The binder covers a surface of a PEBP-like protein from Dikarya that is built mostly from loops, with a few strand residues and the N-terminal helix alongside. Leucines, isoleucines and prolines make much of this patch nonpolar, and arginines and histidines sit among them. The binder is an 81-residue minibinder with two helices joined by a long loop.

Target sequence: MLSWLLAKSKGHDAKSFYARPAFAGHAEQTVAVASPECGPSGAALRPEEHTHDGAGRFPALQWTAPPALADRVREWLLVCEDPDAPLPTPIVHGIYSGIPAPKTTVEAADFVIDDAAQALLKGGFHYGKTRTGAVYIPPRPLLNHGPHRYFFMVVALGEPLDPGLLRSTPTRDQIANEIIGKVLGWGMWVGVAEPNIRTDHEQTKSE

Starting binder: MSLEEIDRRERELRQALQAARNILEYLRLYPPPGVGGVAPANPNFPPNRQDVEDDEEERRRGEEAAREIRRRLEEARRLRQ

Every structure here is computed, and every binding outcome is inferred from those models without any measurement. Each candidate is built on the current lead, meaning the best design so far, and compared with it. Swaps always refer to the binder.

## Candidate 1: p.Leu29His

Leu29, in the binder's first helix, rests against target Arg140. With p.Leu29His applied, predicted binding is enhanced, and this becomes the current lead.

His29 keeps that contact and adds a hydrogen bond to the Arg140 backbone, which a leucine side chain cannot make. That plausibly explains the gain, which comes even though binder Tyr26 loses its hydrogen bonds to target Asp82 and His148.

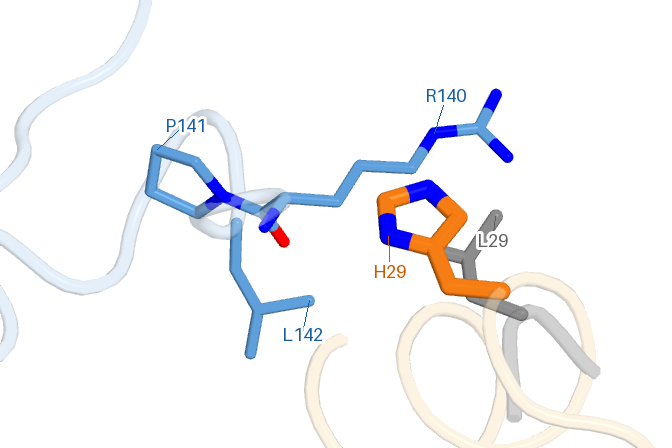
The p.Leu29His swap, with the old side chain in gray, the new one in orange, and target Arg140, Pro141 and Leu142 in blue. These views use one predicted model apiece and draw its polar contacts as dashes; some don't hold up in repeat predictions, and the text doesn't count them.

## Candidate 2: p.Glu25Asp

Binder Glu25, a turn earlier, lies against target Leu142 and hydrogen-bonds to the backbone of Leu143. The binder carrying p.Glu25Asp is predicted to underperform the current lead, so Glu25 stays.

Asp25 bonds to target His145 instead. The charge is unchanged, so the shorter reach is the likely problem. Binder Tyr26 recovers its earlier hydrogen bonds, but they do not rescue the design.

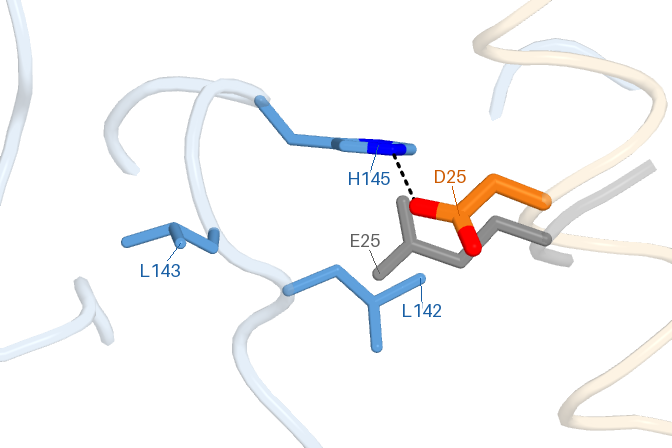
The p.Glu25Asp swap beside target Leu142, Leu143 and His145.

## Candidate 3: p.Asn22Phe + p.Asn48Asp

Binder Asn22, in the first helix, contacts target His145, while Asn48 in the second only grazes target Lys129. For this variant, computed affinity declines, and neither swap is kept.

Phe22 spreads over target Pro86, Leu142, Asn144 and His145, and Asp48 remains peripheral. Binder Glu25 loses its bond to the target backbone, and binder Tyr30 no longer leans on target Arg140. The ring may gain contact at its neighbours' expense, though the two swaps cannot be separated.

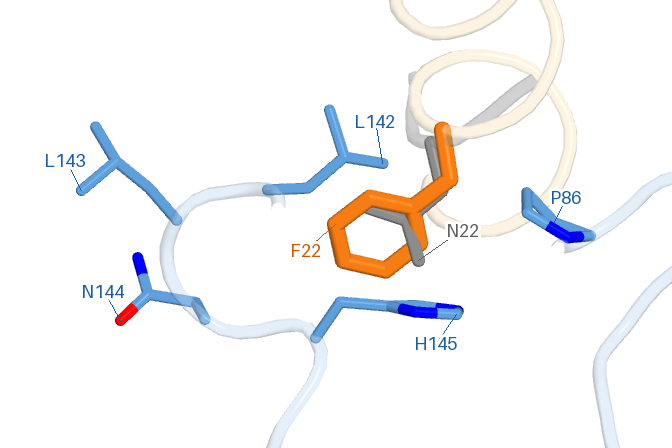
The p.Asn22Phe swap among target Pro86, Leu142, Leu143, Asn144 and His145.

## Candidate 4: p.Pro31Ala + p.Glu58Tyr

Pro31, in the binder's loop, brushes target Arg131 and Thr132, and Glu58 in the second helix forms a salt bridge with target Lys8. Against the current lead, the pair wins on predicted binding, and both swaps carry forward.

Ala31 stays marginal, while Tyr58 settles against target Trp4, Leu87 and Pro88. The binder shifts, bringing its Asn22, Ile23 and Tyr26 onto target Leu143, Leu142 and Pro141, respectively. An aromatic ring probably suits this nonpolar spot better than a charge does, but removing the proline could also contribute.

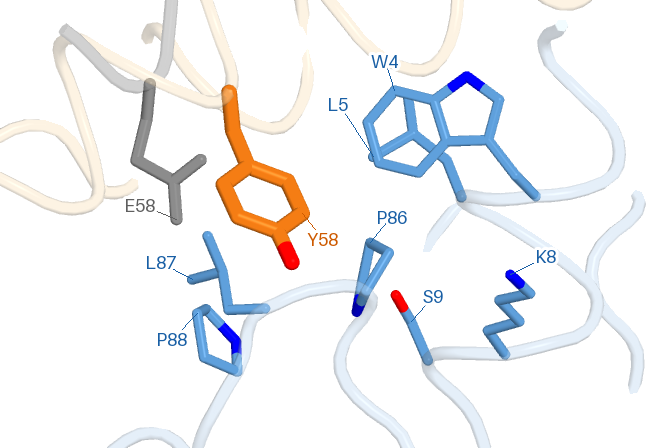
The p.Glu58Tyr swap with target residues including Trp4, Lys8, Leu87 and Pro88.

## Candidate 5: p.Asn22Phe + p.Pro47Glu

Binder Asn22 now touches target Leu143, and Pro47, early in the second helix, has no stable partner. With both swaps made, the predicted outcome for binding is a large decline, and the lead stands.

The variant has no reliable bound model, so contacts cannot explain the result. Phe22 is a suspect because it appears in both this loss and candidate 3, although never alone.

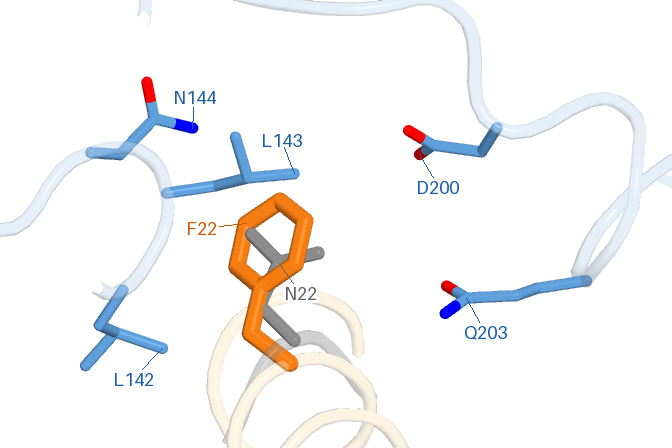
The p.Asn22Phe swap overlaid on the earlier pose, near target Leu142, Leu143 and Asn144.

## Candidate 6: p.Leu27Tyr + p.Pro32Ile

Leu27 in the binder's first helix meets target Leu87, and Pro32 in its loop skims target Arg131. With these swaps applied, modelled binding is sharply reduced, and both are dropped.

Tyr27 retains Leu87 and bonds to the backbone of target Pro86, while Ile32 presses against Arg131. These apparent gains do not explain the result. Lost loop rigidity is one possibility, and binder Asp51 also gives up a backbone hydrogen bond to Arg131.

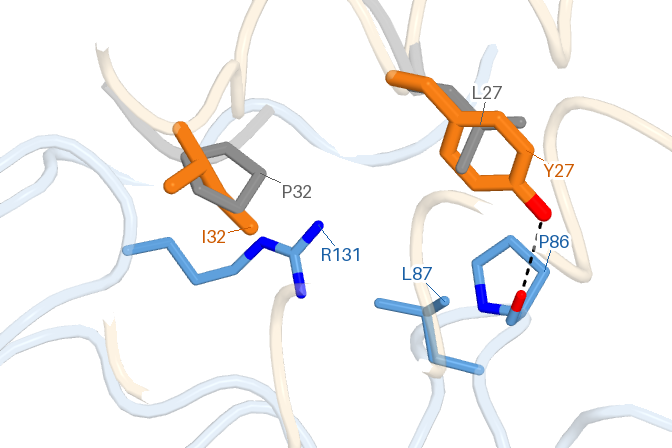
The p.Leu27Tyr + p.Pro32Ile swaps with target Pro86, Leu87 and Arg131.

## Candidate 7: p.Ala31Asp + p.Arg61Tyr

Binder Ala31 sits at the fringe of target Arg131 and Thr132, and Arg61 in the second helix lies against target Trp4. The binder carrying both swaps is predicted to fall far short of the current lead and is set aside.

No dependable pose emerges, so it is unclear whether the new loop charge, the new ring or both are responsible.

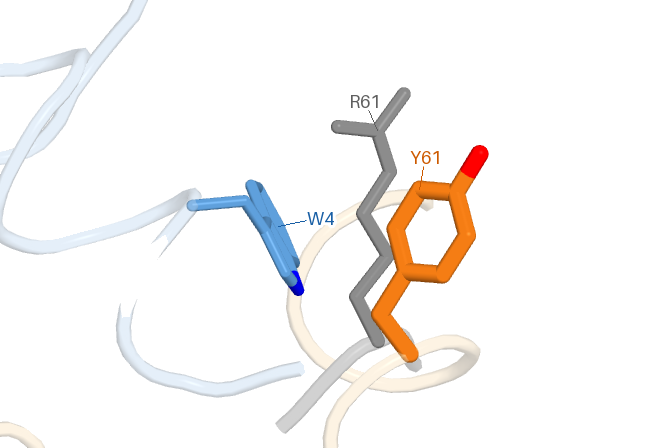
The p.Arg61Tyr swap overlaid on the earlier pose, beside target Trp4.

## Candidate 8: p.Glu25Leu + p.Asn48Tyr + p.Asp51Asn + p.Asp54Gly

Binder Glu25 now just reaches target Arg140, and binder Asn48 grazes target Lys129 and Thr171. Further along the second helix, Asp51 contacts target Arg131, including through a backbone hydrogen bond, and Asp54 rests on target Pro88. For this variant, expected affinity declines steeply, and none of the swaps is kept.

In a shifted pose, Leu25 finds target Leu142 and Tyr48 finds Lys129, but Asn51 and Gly54 disengage. Losing those footholds may be the cost, and glycine also tends to destabilize helices, but no single swap can be blamed.

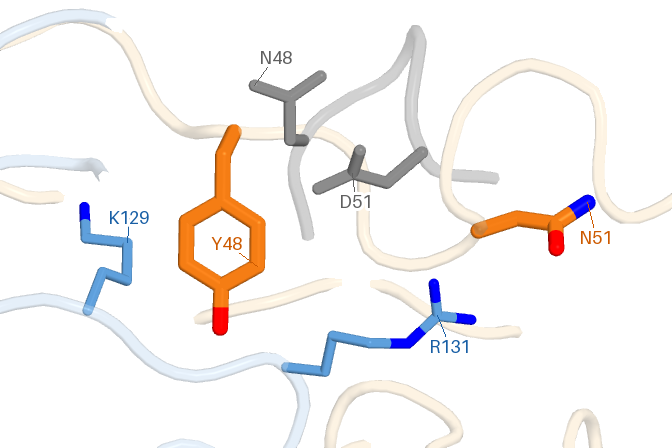
The p.Asn48Tyr + p.Asp51Asn swaps near target Lys129 and Arg131, with the old binder overlaid on the new pose.

## Candidate 9: p.Tyr26Ile + p.Phe45Ser

Binder Tyr26 nestles among target Pro86, Ile91, Pro141 and Leu142, while Phe45 in the second helix covers target Lys129, Gly133 and Thr169. Against the current lead, the pair loses on predicted binding, so both rings stay.

Ile26 still reaches much the same nonpolar patch, and Ser45 hydrogen-bonds to Thr169. However, the binder moves, and its Tyr30 loses a bond to the backbone of target Arg140. The smaller side chains may support the lead's pose less well.

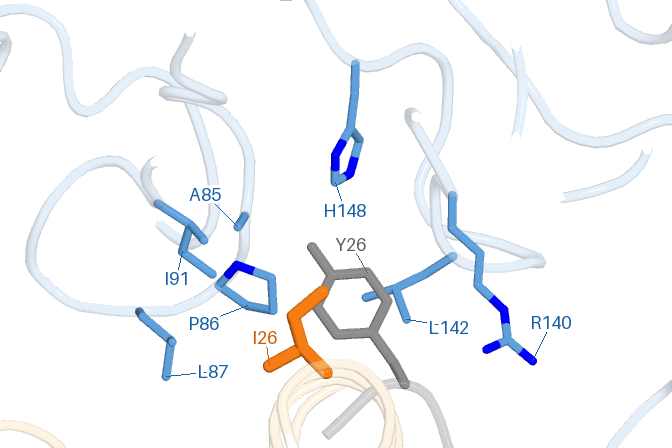
The p.Tyr26Ile swap with target residues including Ala85, Pro86, Leu87, Ile91 and Leu142.

## Candidate 10: p.Ile69Tyr

Ile69, late in the binder's second helix, touches target Leu2. It is changed to tyrosine, and the computed outcome for binding is a large decline, so Ile69 remains.

There is no trustworthy pose to inspect. One guess is that a long, polar-tipped ring fits poorly beside the target's N-terminal helix.

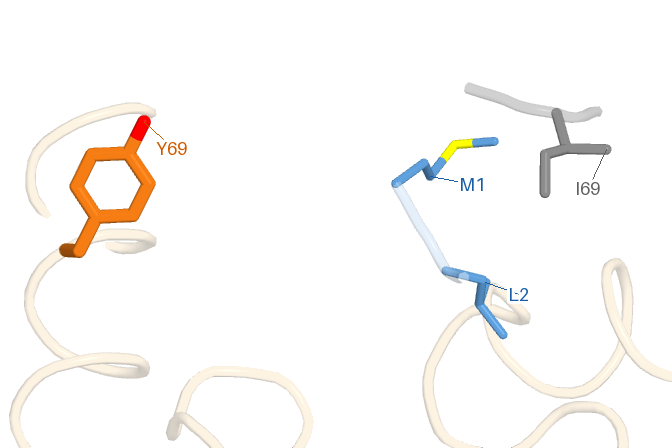
The p.Ile69Tyr swap overlaid on the earlier pose, beside target Met1 and Leu2.

## Candidate 11: p.Ala65Phe

Binder Ala65, a turn earlier, contacts target Met1. With p.Ala65Phe applied, binding is predicted to be greatly reduced, and the alanine stays.

Phe65 reaches target Leu2 and Leu5, while binder Arg61 comes off target Trp4. A small residue here probably lets the binder sit comfortably against the target helix.

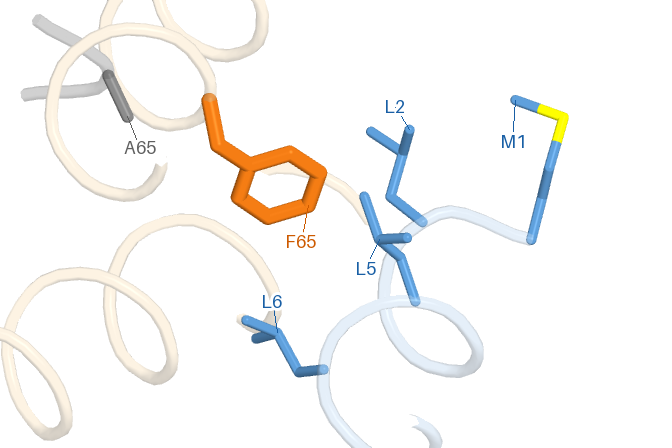
The p.Ala65Phe swap with target Met1, Leu2, Leu5 and Leu6.

## Candidate 12: p.Pro33Leu

Pro33, in the binder's loop, sits against target Thr132. The binder carrying p.Pro33Leu underperforms the current lead by a wide margin in modelled binding and is discarded.

Leu33 holds on to Thr132 and adds a backbone-to-backbone hydrogen bond with target Arg131, so the contacts do not account for the drop. Proline's restricted backbone may help hold the loop in shape.

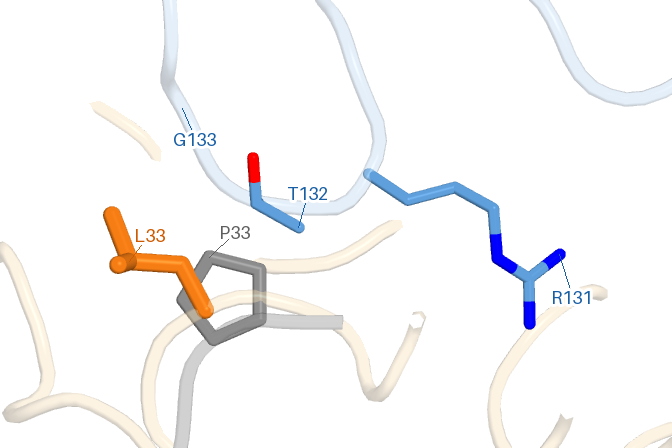
The p.Pro33Leu swap beside target Arg131, Thr132 and Gly133.

## Candidate 13: p.Ala19Asp + p.Ile23Phe + p.Pro47Glu + p.Ala76Leu

Of these binder residues, only Ile23 in the first helix has a steady partner, target Leu142. For this variant, predicted affinity improves, and all four swaps enter the lead.

Phe23 spans target Leu5, Pro86 and Leu142, linking the N-terminal helix with two loops, and Asp19 hydrogen-bonds to target Asn144. Binder Asp51 trades its backbone bond to target Arg131 for a salt bridge. Glu47 and Leu76 make no lasting contact, so Phe23 and Asp19 are the likelier contributors, though neither is isolated.

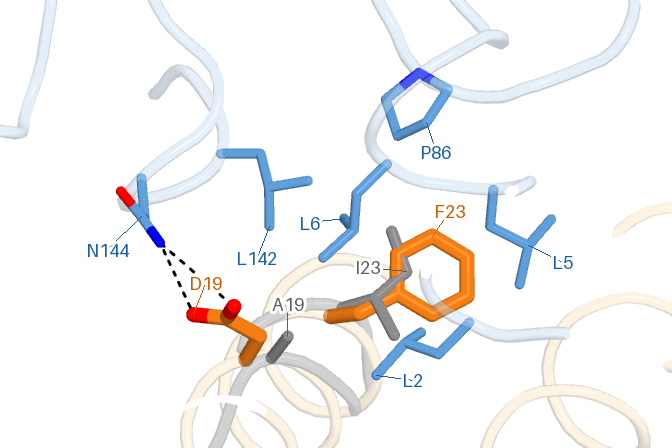
The p.Ala19Asp + p.Ile23Phe swaps with target residues including Leu5, Pro86, Leu142 and Asn144.

## Candidate 14: p.Tyr30Asp + p.Glu47Leu

Binder Tyr30 fits against target Ile91, His93 and Ile137. Its hydroxyl bonds to the backbone of target Arg140, and its own backbone to target Arg131. Binder Glu47 has no regular partner. Against the current lead, the pair is expected to lose heavily on binding, and it is not kept.

Asp30 has no stable contact, and Leu47 only brushes target Lys129. The pose shifts, and binder His29 and Pro33 lose packing too. Removing the tyrosine is the likely cause, since a short, charged side chain can replace neither its nonpolar surface nor its reach.

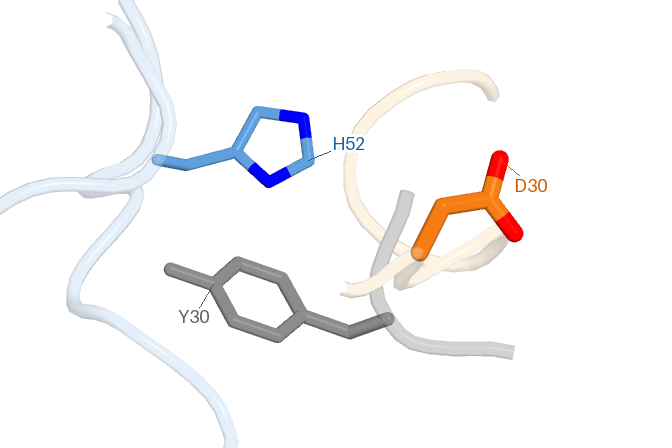
The p.Tyr30Asp swap with target His52, the old binder overlaid on the new pose.

## Candidate 15: p.Tyr26Met + p.Arg61Asp

Binder Tyr26 still contacts target Pro86, Ile91, Pro141 and Leu142, whereas binder Arg61 now only skims target Leu5. With both changed, the predicted outcome for binding is a steep decline, leaving the lead as it is.

Met26 touches target Pro86, Leu87 and Leu142 but misses Ile91 and Pro141, and Asp61 hardly reaches target Met1. The binder shifts, and its Asp19 loses the bond to target Asn144. As in candidate 9, this suggests that position 26 prefers a ring, though a second swap again clouds the comparison.

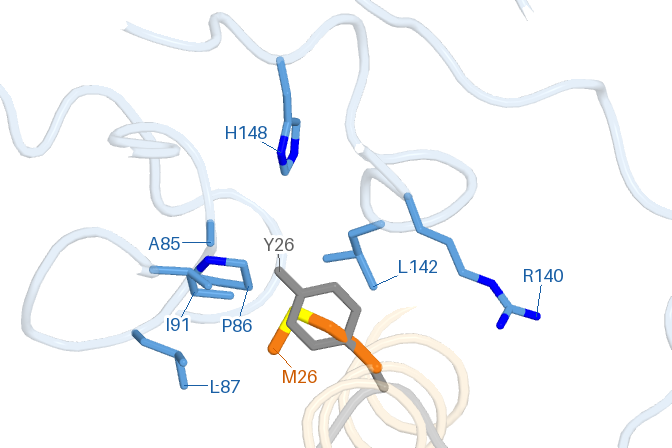
The p.Tyr26Met swap with target residues including Pro86, Leu87, Ile91 and Leu142.

## Candidate 16: p.Asp19Ser + p.His29Ser

Binder Asp19 bonds to target Asn144, and binder His29 lies against target His52 and Arg140, hydrogen-bonding to the latter. With both serines in place, computed binding is reduced, so neither is adopted.

Ser19 merely grazes target Leu5 and Leu6. Ser29 still touches Arg140 but loses the hydrogen bond and His52. Serine is probably too short at one or both sites.

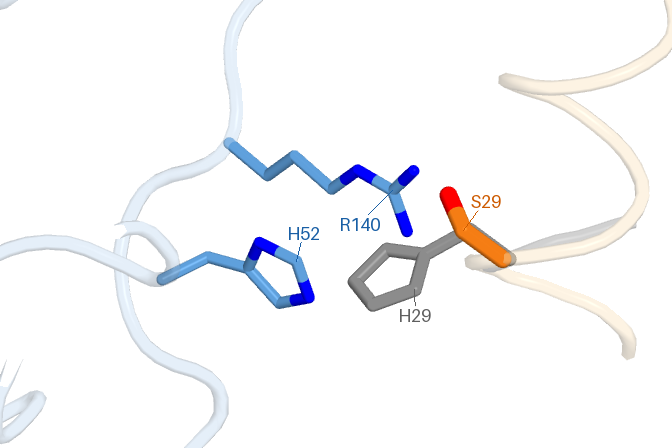
The p.His29Ser swap beside target His52 and Arg140.

## What the predictions favor

The best design overall is candidate 13, predicted to bind far better than the start and modelled with a confident interface. It carries p.Ala19Asp + p.Ile23Phe + p.Leu29His + p.Pro31Ala + p.Pro47Glu + p.Glu58Tyr + p.Ala76Leu.

Final binder: MSLEEIDRRERELRQALQDARNFLEYLRHYAPPGVGGVAPANPNFPENRQDVEDDEEYRRRGEEAAREIRRRLEELRRLRQ

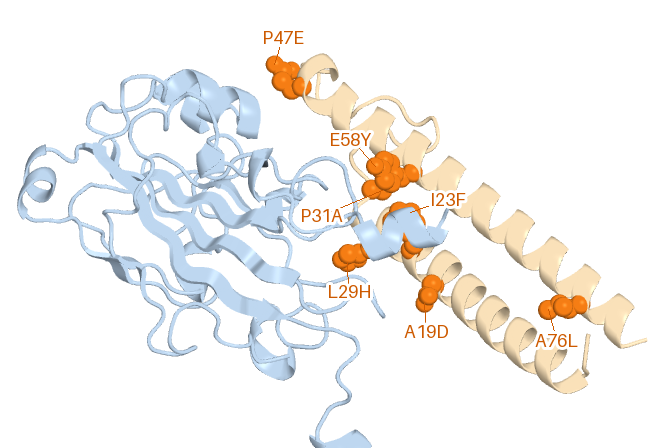
The final complex, with the target in pale blue, the binder in pale orange and side chains that differ from the start as orange spheres.

The predictions favor aromatic side chains over the target's nonpolar patch. Binder Phe23 and Tyr26 share target Pro86 and Leu142, binder Tyr30 covers target Ile91, His93 and Ile137, and binder Tyr58 covers target Leu5, Leu87 and Pro88. The evidence for each ring comes from combined swaps.

Around that core, the models favor polar residues long enough to reach their partners. Single swaps support binder His29 and Glu25, both of which end up engaging target Arg140. In the final model, binder Asp51 and Asp55 also pair with target Arg131, and binder Asp19 with target Asn144.

On the binder, the predictions argue against large rings at 65 and 69, and probably at 22. They also disfavor replacing Pro33, trading the tyrosines at 26 and 30 for smaller residues, and shortening the polar side chains at 25 and 29. Several losing candidates add contacts, so the favored swaps appear to be those that suit the local chemistry while preserving the loop's shape and the fit against the target's N-terminal helix.